# Tuning a nanobody against an ACT domain-containing protein

The target is an ACT domain-containing protein from Rubricoccaceae, possibly just one domain of it. The binding site spans a helix, a neighbouring strand and several loops, one near the N-terminus.

Target sequence: MRSVAASFDDGPAPDVTRFVVTAYGRDTPGVLAAVSTELADMGVNILDVSQKVLQGYFTIVLFADLPAGTVEFGTVRQRLQARGEALGARVLAQHEELFQAMHRP

Starting nanobody: QVQLVESGGGSVQAGGSLRLSCAASGSDFRILNSGWYRQAPGKQRELVAAINSKGYTKYADFVKGRFTISRDNAKNTVYLQMNSLKPEDTAVYYCKALIVVLDDGGDVEYYWGQGTQVTVSS

Modelled complex:
């Protein structure tokens, strides 16, 4: 069941960096909550989240905005990576532009 | 498991002010993002204002500095101070929040309140 609105964004935000978080690993409870909480603690706006569990493994795809003047994107990437390692998960953060290039047919 | 309840709506004359409140209740949760939406009769629901856990705010263009969103994390409450109200602000105002529920495997979901009516007469 998909909500009527998947995010709090209703238009262009000139001072934000749009990025995508992908995470995967063995199915361990609480990874989505941990990643989401870490992002919120950094001031990131979570726009949309998807999690799937298949054969004891999980995958998360999360779209987000990083408002200007909060933290550097490199810091976001490093903190998420460290959080993932603590939970036995691989967590990557990529600029939306790179993610879009990977999804072109 | 988590409920959002809006309050503070009512009827005012144009130019007046109202303060809306949205209180979240439940066990073992944390609000990540929150905001206010409104829906006038015959129109689609539209974003009014949003605020994240660090206080970064975003406002719809029609707000034009008249409304201020804020949050009190200790009370799990989000506020919308509405000043210089106009008849076109008449709508049902809804609270929306992205919430992590910590005692259920850490689910992350959007929640909506039931809405509070704001009526602005000329």
């Amino acid at each position: 069941m998909r909500s009527v609105a998947a995010s709090f964004d209703d238009g262009p935000a000139p001072d934000v960096t749009r990025f995508v978080v992908t995470a995967y690993g063995r199915d361990t409870p609480g990874v989505l909550a941990a990643v989401s909480t870490e992002l919120a603690d950094m001031g990131v706006n979570i726009l949309d989240v998807s999690q799937k569990v298949l054969q004891g493994y999980f995958t998360i795809v999360l779209f987000a905005d990083l408002p200007a003047g909060t933290v550097e994107f490199g810091t976001v990437r490093q903190r998420l990576q460290a959080r993932g390692e603590a939970l036995g998960a691989r967590v990557l953060a990529q600029h939306e532009e790179l993610f879009q290039a990977m999804h072109r047919p | 498991q988590v409920q959002l309840v809006e309050s503070g709506g009512g009827s005012v004359q144009a130019g007046g002010s109202l303060r809306l409140s949205c209180a979240a209740s439940g066990s073992d949760f944390r609000i990540l993002n929150s905001g206010w939406y409104r829906q006038a009769p015959g129109k689609q629901r539209e974003l009014v204002a949003a605020i994240n856990s660090k206080g970064y705010t975003k406002y719809a263009d029609f707000v034009k500095g008249r409304f201020t969103i804020s949050r009190d994390n200790a009370k799990n409450t989000v506020y919308l101070q509405m000043n210089s109200l106009k008849p076109e602000d008449t709508a049902v105002y809804y609270c929306k929040a992205l919430i992590v529920v910590l005692d259920d495997g850490g689910d992350v979901e959007y929640y909506w309140g039931q809405g509070t009516q704001v009526t602005v007469s000329s």

Numbering runs sequentially along each chain, without an antibody scheme. The nanobody's CDR1 meets the target helix around S36 to D41, CDR2 covers target G43, N45 and P67, and CDR3 reaches target L32, A33, I46 and L47. Several binder side chains surround target F8.

All structures and outcomes here are a model's predictions, plausible but unverified by measurement. Each mutant is built on and compared with the template, the best design so far. Changes are always in the binder.

## L32K and V108F

Binder L32 rests on target S36 and A40, and binder V108 on target L32. The predicted change in binding is a large decrease, so the template stays.

The mutant cannot be placed reliably. A charge or a bulky ring may fit poorly against the helix, but the effects are not separable.

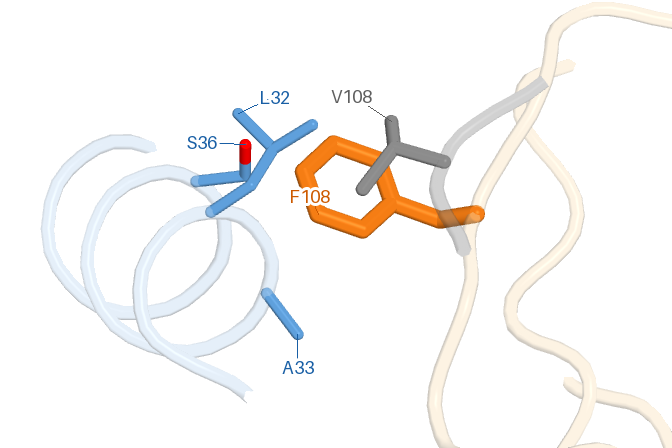
V108F overlaid on the template's pose, with the old side chain gray, the new one orange and target L32, A33 and S36 blue. Here and below, any dashes link polar atoms that lie close in one sampled model; the text counts only contacts that most of the models share.

## R30H, N33K, Y56T and G105Y

Binder R30 forms a salt bridge with target D41, while N33 touches target F8 and hydrogen-bonds to the I46 backbone. Y56 lies on target P67, and G105 grazes target G30. Per the model, this set probably lowers affinity sharply, and it is dropped.

No dependable complex emerges, perhaps because several polar and packing contacts are disturbed at once.

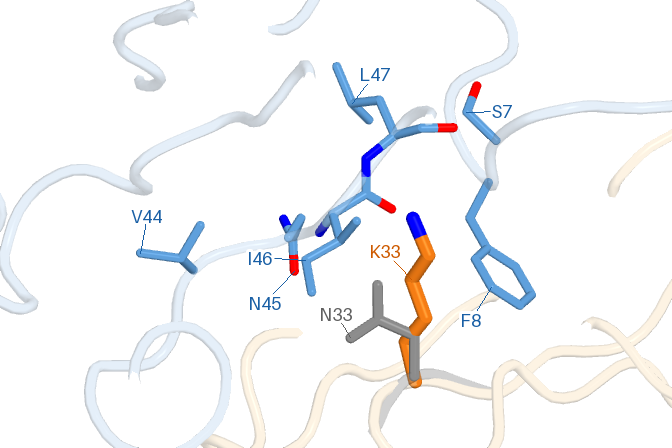
N33K on the template's pose, near target F8, N45 and I46.

## R30K, L32D, S53R and Y110N

R30 pairs with target D41, and binder L32 covers target S36 and A40. S53 and Y110 hydrogen-bond to the target backbone at A40 and L47, respectively. The mutant is expected to be far less able to bind and is set aside.

Its placement is uncertain. An aspartate near target D41 could be repelled, though any of the four may contribute.

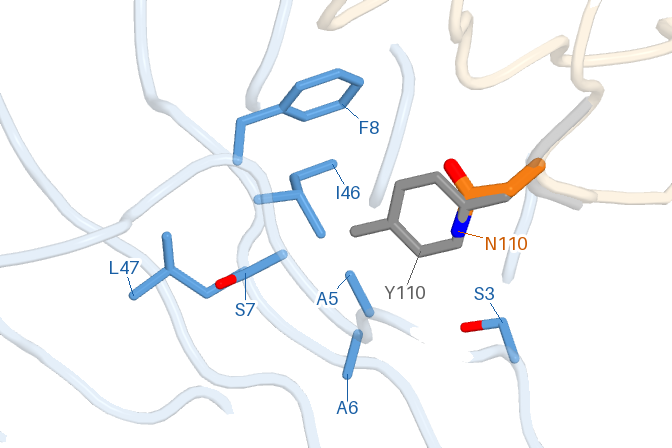
Y110N on the template's pose, near target F8, I46 and L47.

## V108G and Y110M

V108 touches target L32, while Y110 meets target F8 and the L47 backbone. Computed binding falls steeply, leaving the template unchanged.

There are no trustworthy new contacts to inspect. Losing both a branched side chain and a ring plausibly strips CDR3 of packing surface.

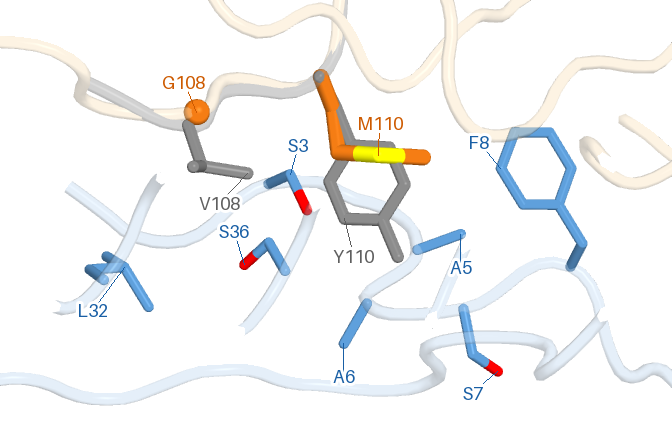
V108G and Y110M on the template's pose, with target F8, L32 and S36.

## Y56D and G106Y

Y56 sits against target P67, and G106 only brushes target A33. The model suggests much lower affinity, so neither change is kept.

The binding geometry is unresolved. Aspartate would be a poor substitute for a ring against proline, and tyrosine may crowd the CDR3 loop.

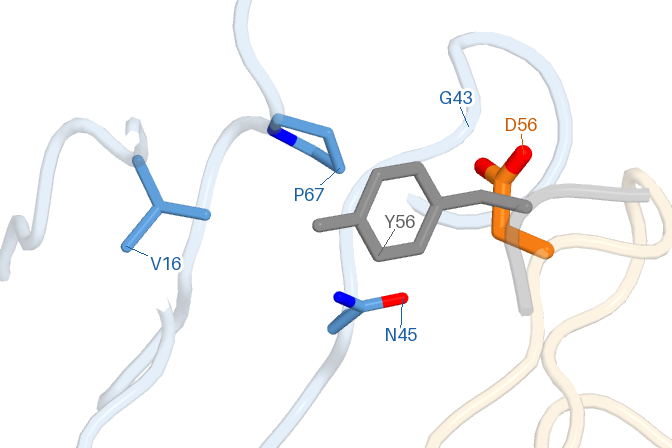
Y56D with target G43, N45 and P67.

## N33Y and Y56E

N33 contacts target F8 and the I46 backbone, and Y56 covers target P67. This pair is predicted to leave the nanobody much less able to bind, and it is discarded.

The model finds no convincing arrangement. Tyrosine may be too large to preserve asparagine's backbone bond, while glutamate puts charge beside a nonpolar ring.

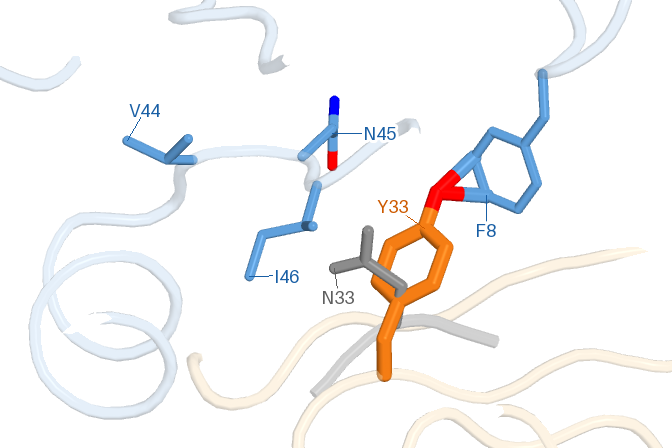
N33Y with target F8, V44, N45 and I46.

## N52D

N52 hydrogen-bonds to the target G43 backbone and to target N45, which it also leans against. The computed effect is a large loss of binding, so asparagine stays.

Although the mutant has no reliable pose, this lone change is informative. Aspartate has nearly the same shape but is charged and cannot donate side-chain hydrogen bonds, suggesting that this spot needs a neutral donor.

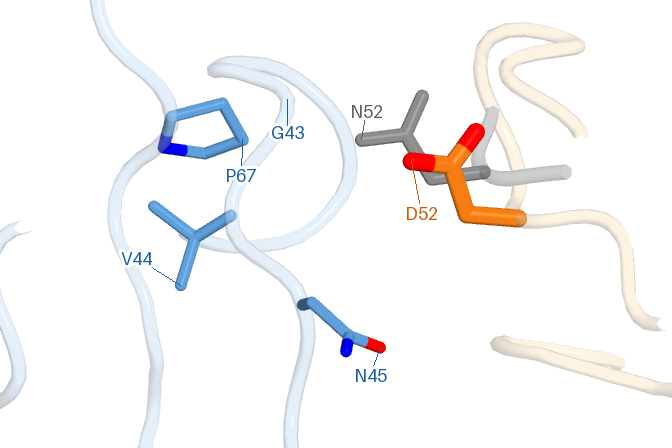
N52D with target G43, V44 and N45.

## Y110F

Y110 lies against target F8 and hydrogen-bonds to the target L47 backbone. Per the model, removing its hydroxyl probably boosts affinity, and this mutant becomes the template.

The nanobody shifts, and F110 settles against target L47 and D48. A buried hydroxyl must repay the cost of shedding water, so the plain ring may sit more comfortably despite the lost bond.

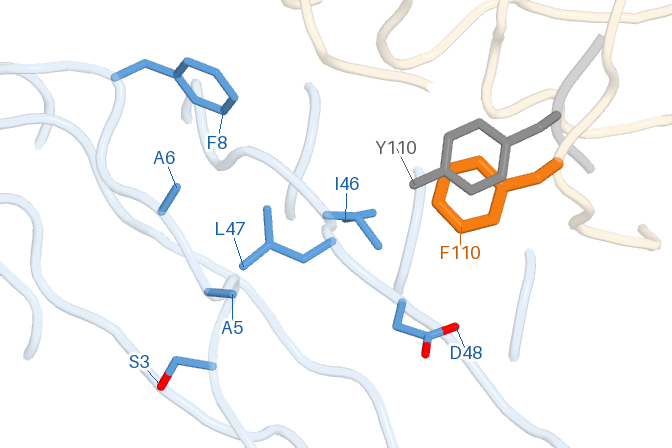
Y110F with target F8, L47 and D48.

## S53H

S53 hydrogen-bonds to the backbone of target A40. Histidine is expected to leave the nanobody less able to bind, and it is not adopted.

H53 touches target A40 without that bond, and the pose moves. The larger side chain may be hard to accommodate so close to the helix.

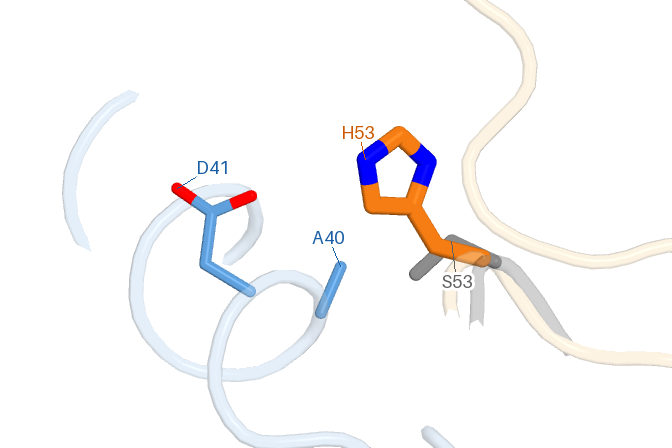
S53H beside target A40 and D41.

## V108Y and F110I

In this template, V108 contacts target L32, A33 and S36, and F110 contacts target L47 and D48. Predicted binding drops heavily, so the template holds.

No credible docking results. Tyrosine may overfill valine's place on the helix, or isoleucine may fail to replace the flat ring.

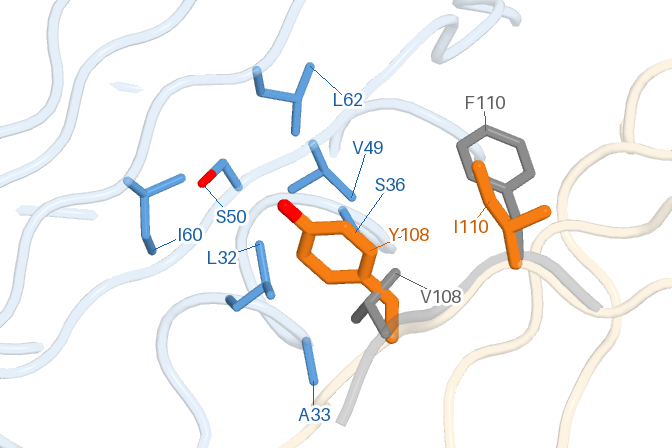
V108Y and F110I on the template's pose, with target L32, A33, S36 and V49.

## R30H and V108T

R30 supplies the salt bridge to target D41, and V108 nestles among target L32, A33 and S36. The model points to lower affinity, and both changes are left behind.

In a shifted pose, H30 has no persistent contact. T108 keeps target L32 and S36 and hydrogen-bonds to the latter, but loses A33. The new bond apparently cannot offset the missing salt bridge and packing.

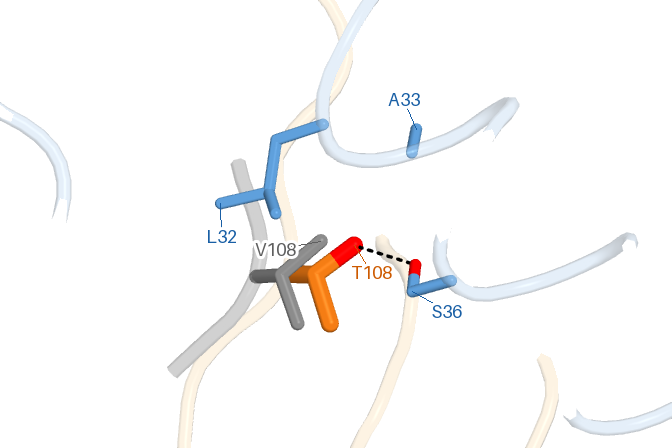
V108T with target L32, A33 and S36.

## Y56F

Y56 rests on target P67. With phenylalanine, the nanobody is predicted to bind about as well, and the template keeps tyrosine.

The pose adjusts, with F56 touching target P67 and T70. The ring therefore seems to do the work, and the hydroxyl looks dispensable.

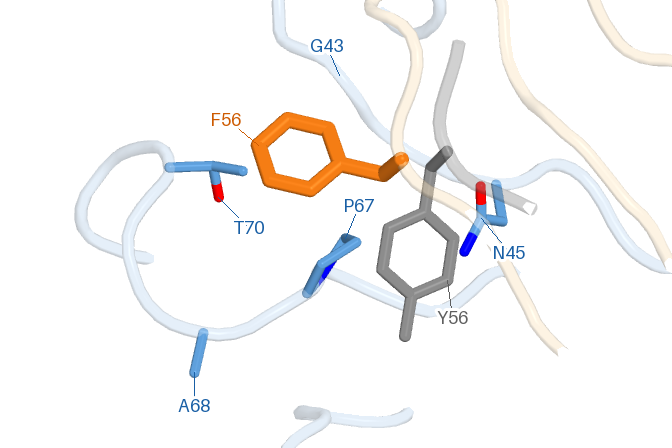
Y56F with target P67 and T70.

## R30H and G105K

R30 pairs with target D41, and G105 now shares a backbone-to-backbone hydrogen bond with target G30. The modelled result is a large decrease in binding, so the pair is rejected.

The complex is too uncertain to read. Histidine is short and mostly neutral, making it a poor salt-bridge partner, and lysine may disfavor a loop shape that glycine allows.

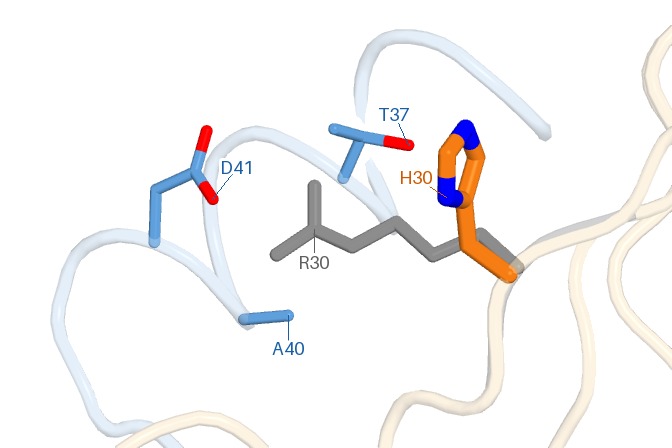
R30H on the template's pose, near target T37, A40 and D41.

## K58R and L102F

Neither K58 nor L102 holds a lasting target contact in this template. Per the model, the pair probably raises affinity, and both changes enter the template.

R58 touches target A13 and forms a salt bridge with target D65, while F102 finds no stable partner. Binder S53 trades its backbone bond to target A40 for packing. Arginine's reach is a tempting explanation, but neither change is tested alone.

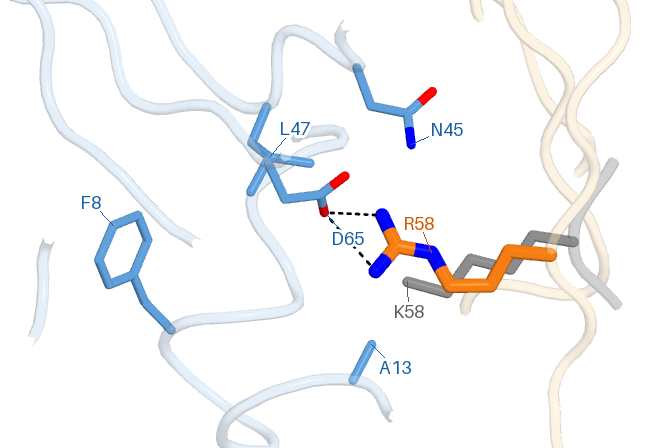
K58R with target A13 and D65.

## S53A, K54V, G55A and D107T

S53 touches target A40 and K54 touches target G43, while G55 and D107 lack consistent contacts. The mutant is expected to be better able to bind, and all four changes carry forward.

A53 and V54 keep the same partners. As the pose shifts, binder N33 regains target F8, binder Y37 hydrogen-bonds to the target backbone at S7 and F8, and Y56 loses a contact with target T70. Compact nonpolar residues may seat CDR2 better, but no single change can be credited.

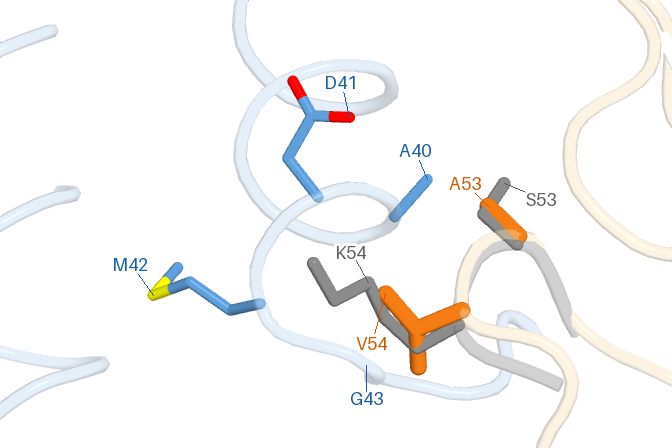
S53A and K54V with target A40, D41 and G43.

## R30N, R58Y, K96R and F102L

R30 bridges to target D41, and K96 lies against target F8. R58 now only skims target D9, as F102 does target T37. The predicted change in binding is a steep decrease, and the template stands.

Without a reliable pose, contacts cannot explain the result, though losing the charge at binder position 30 is one candidate.

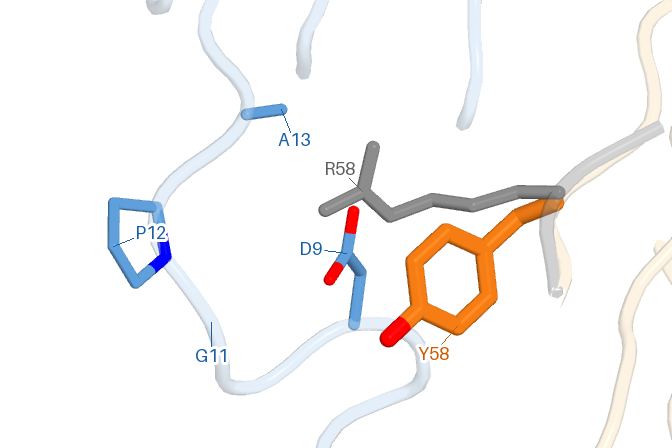
R58Y on the template's pose, near target D9, G11, P12 and A13.

## The resulting design and what the target wants

The best design carries S53A, K54V, G55A, K58R, L102F, D107T and Y110F, and is predicted to bind far better than the starting nanobody, with a confidently modelled interface.

Final sequence: QVQLVESGGGSVQAGGSLRLSCAASGSDFRILNSGWYRQAPGKQRELVAAINAVAYTRYADFVKGRFTISRDNAKNTVYLQMNSLKPEDTAVYYCKALIVVFDDGGTVEFYWGQGTQVTVSS

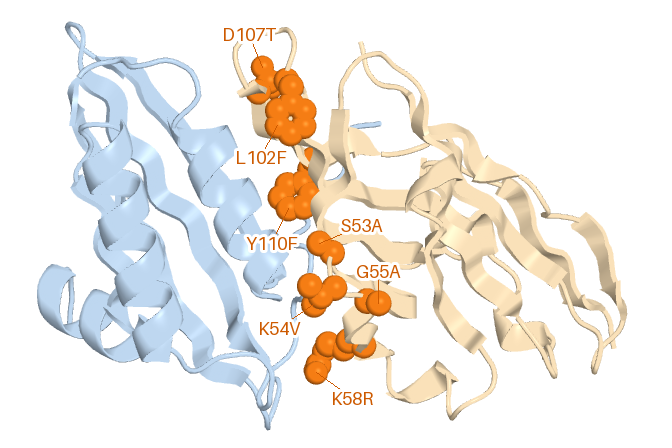
The whole final complex, with the target pale blue, the binder pale orange and side chains that differ from the start as orange spheres.

Along the target helix, the predictions favor modest nonpolar side chains, namely binder L32, A53, V100 and V108, with R30 pairing with target D41. Every mutant replacing R30 or V108 fares worse, although each carries other changes too.

Around the strand, they favor neutral amides, most clearly binder N52 against target G43 and N45, and more tentatively N33 against the target I46 backbone. Rings suit binder position 56, where tyrosine or phenylalanine covers target P67, and position 110, where phenylalanine is preferred. Target F8 ends up surrounded by binder N33, A50, K96 and F110, with Y37 holding its backbone. Binder R58 and F102 make no firm final contacts, so their roles remain unclear.

The predictions argue against aspartate at binder position 52 and bulk at 53. Less directly, they caution against acids at 56, charge at 32, large rings at 108, and replacing the glycines at 105 and 106. Overall, they favor a close fit over simply adding hydrogen bonds.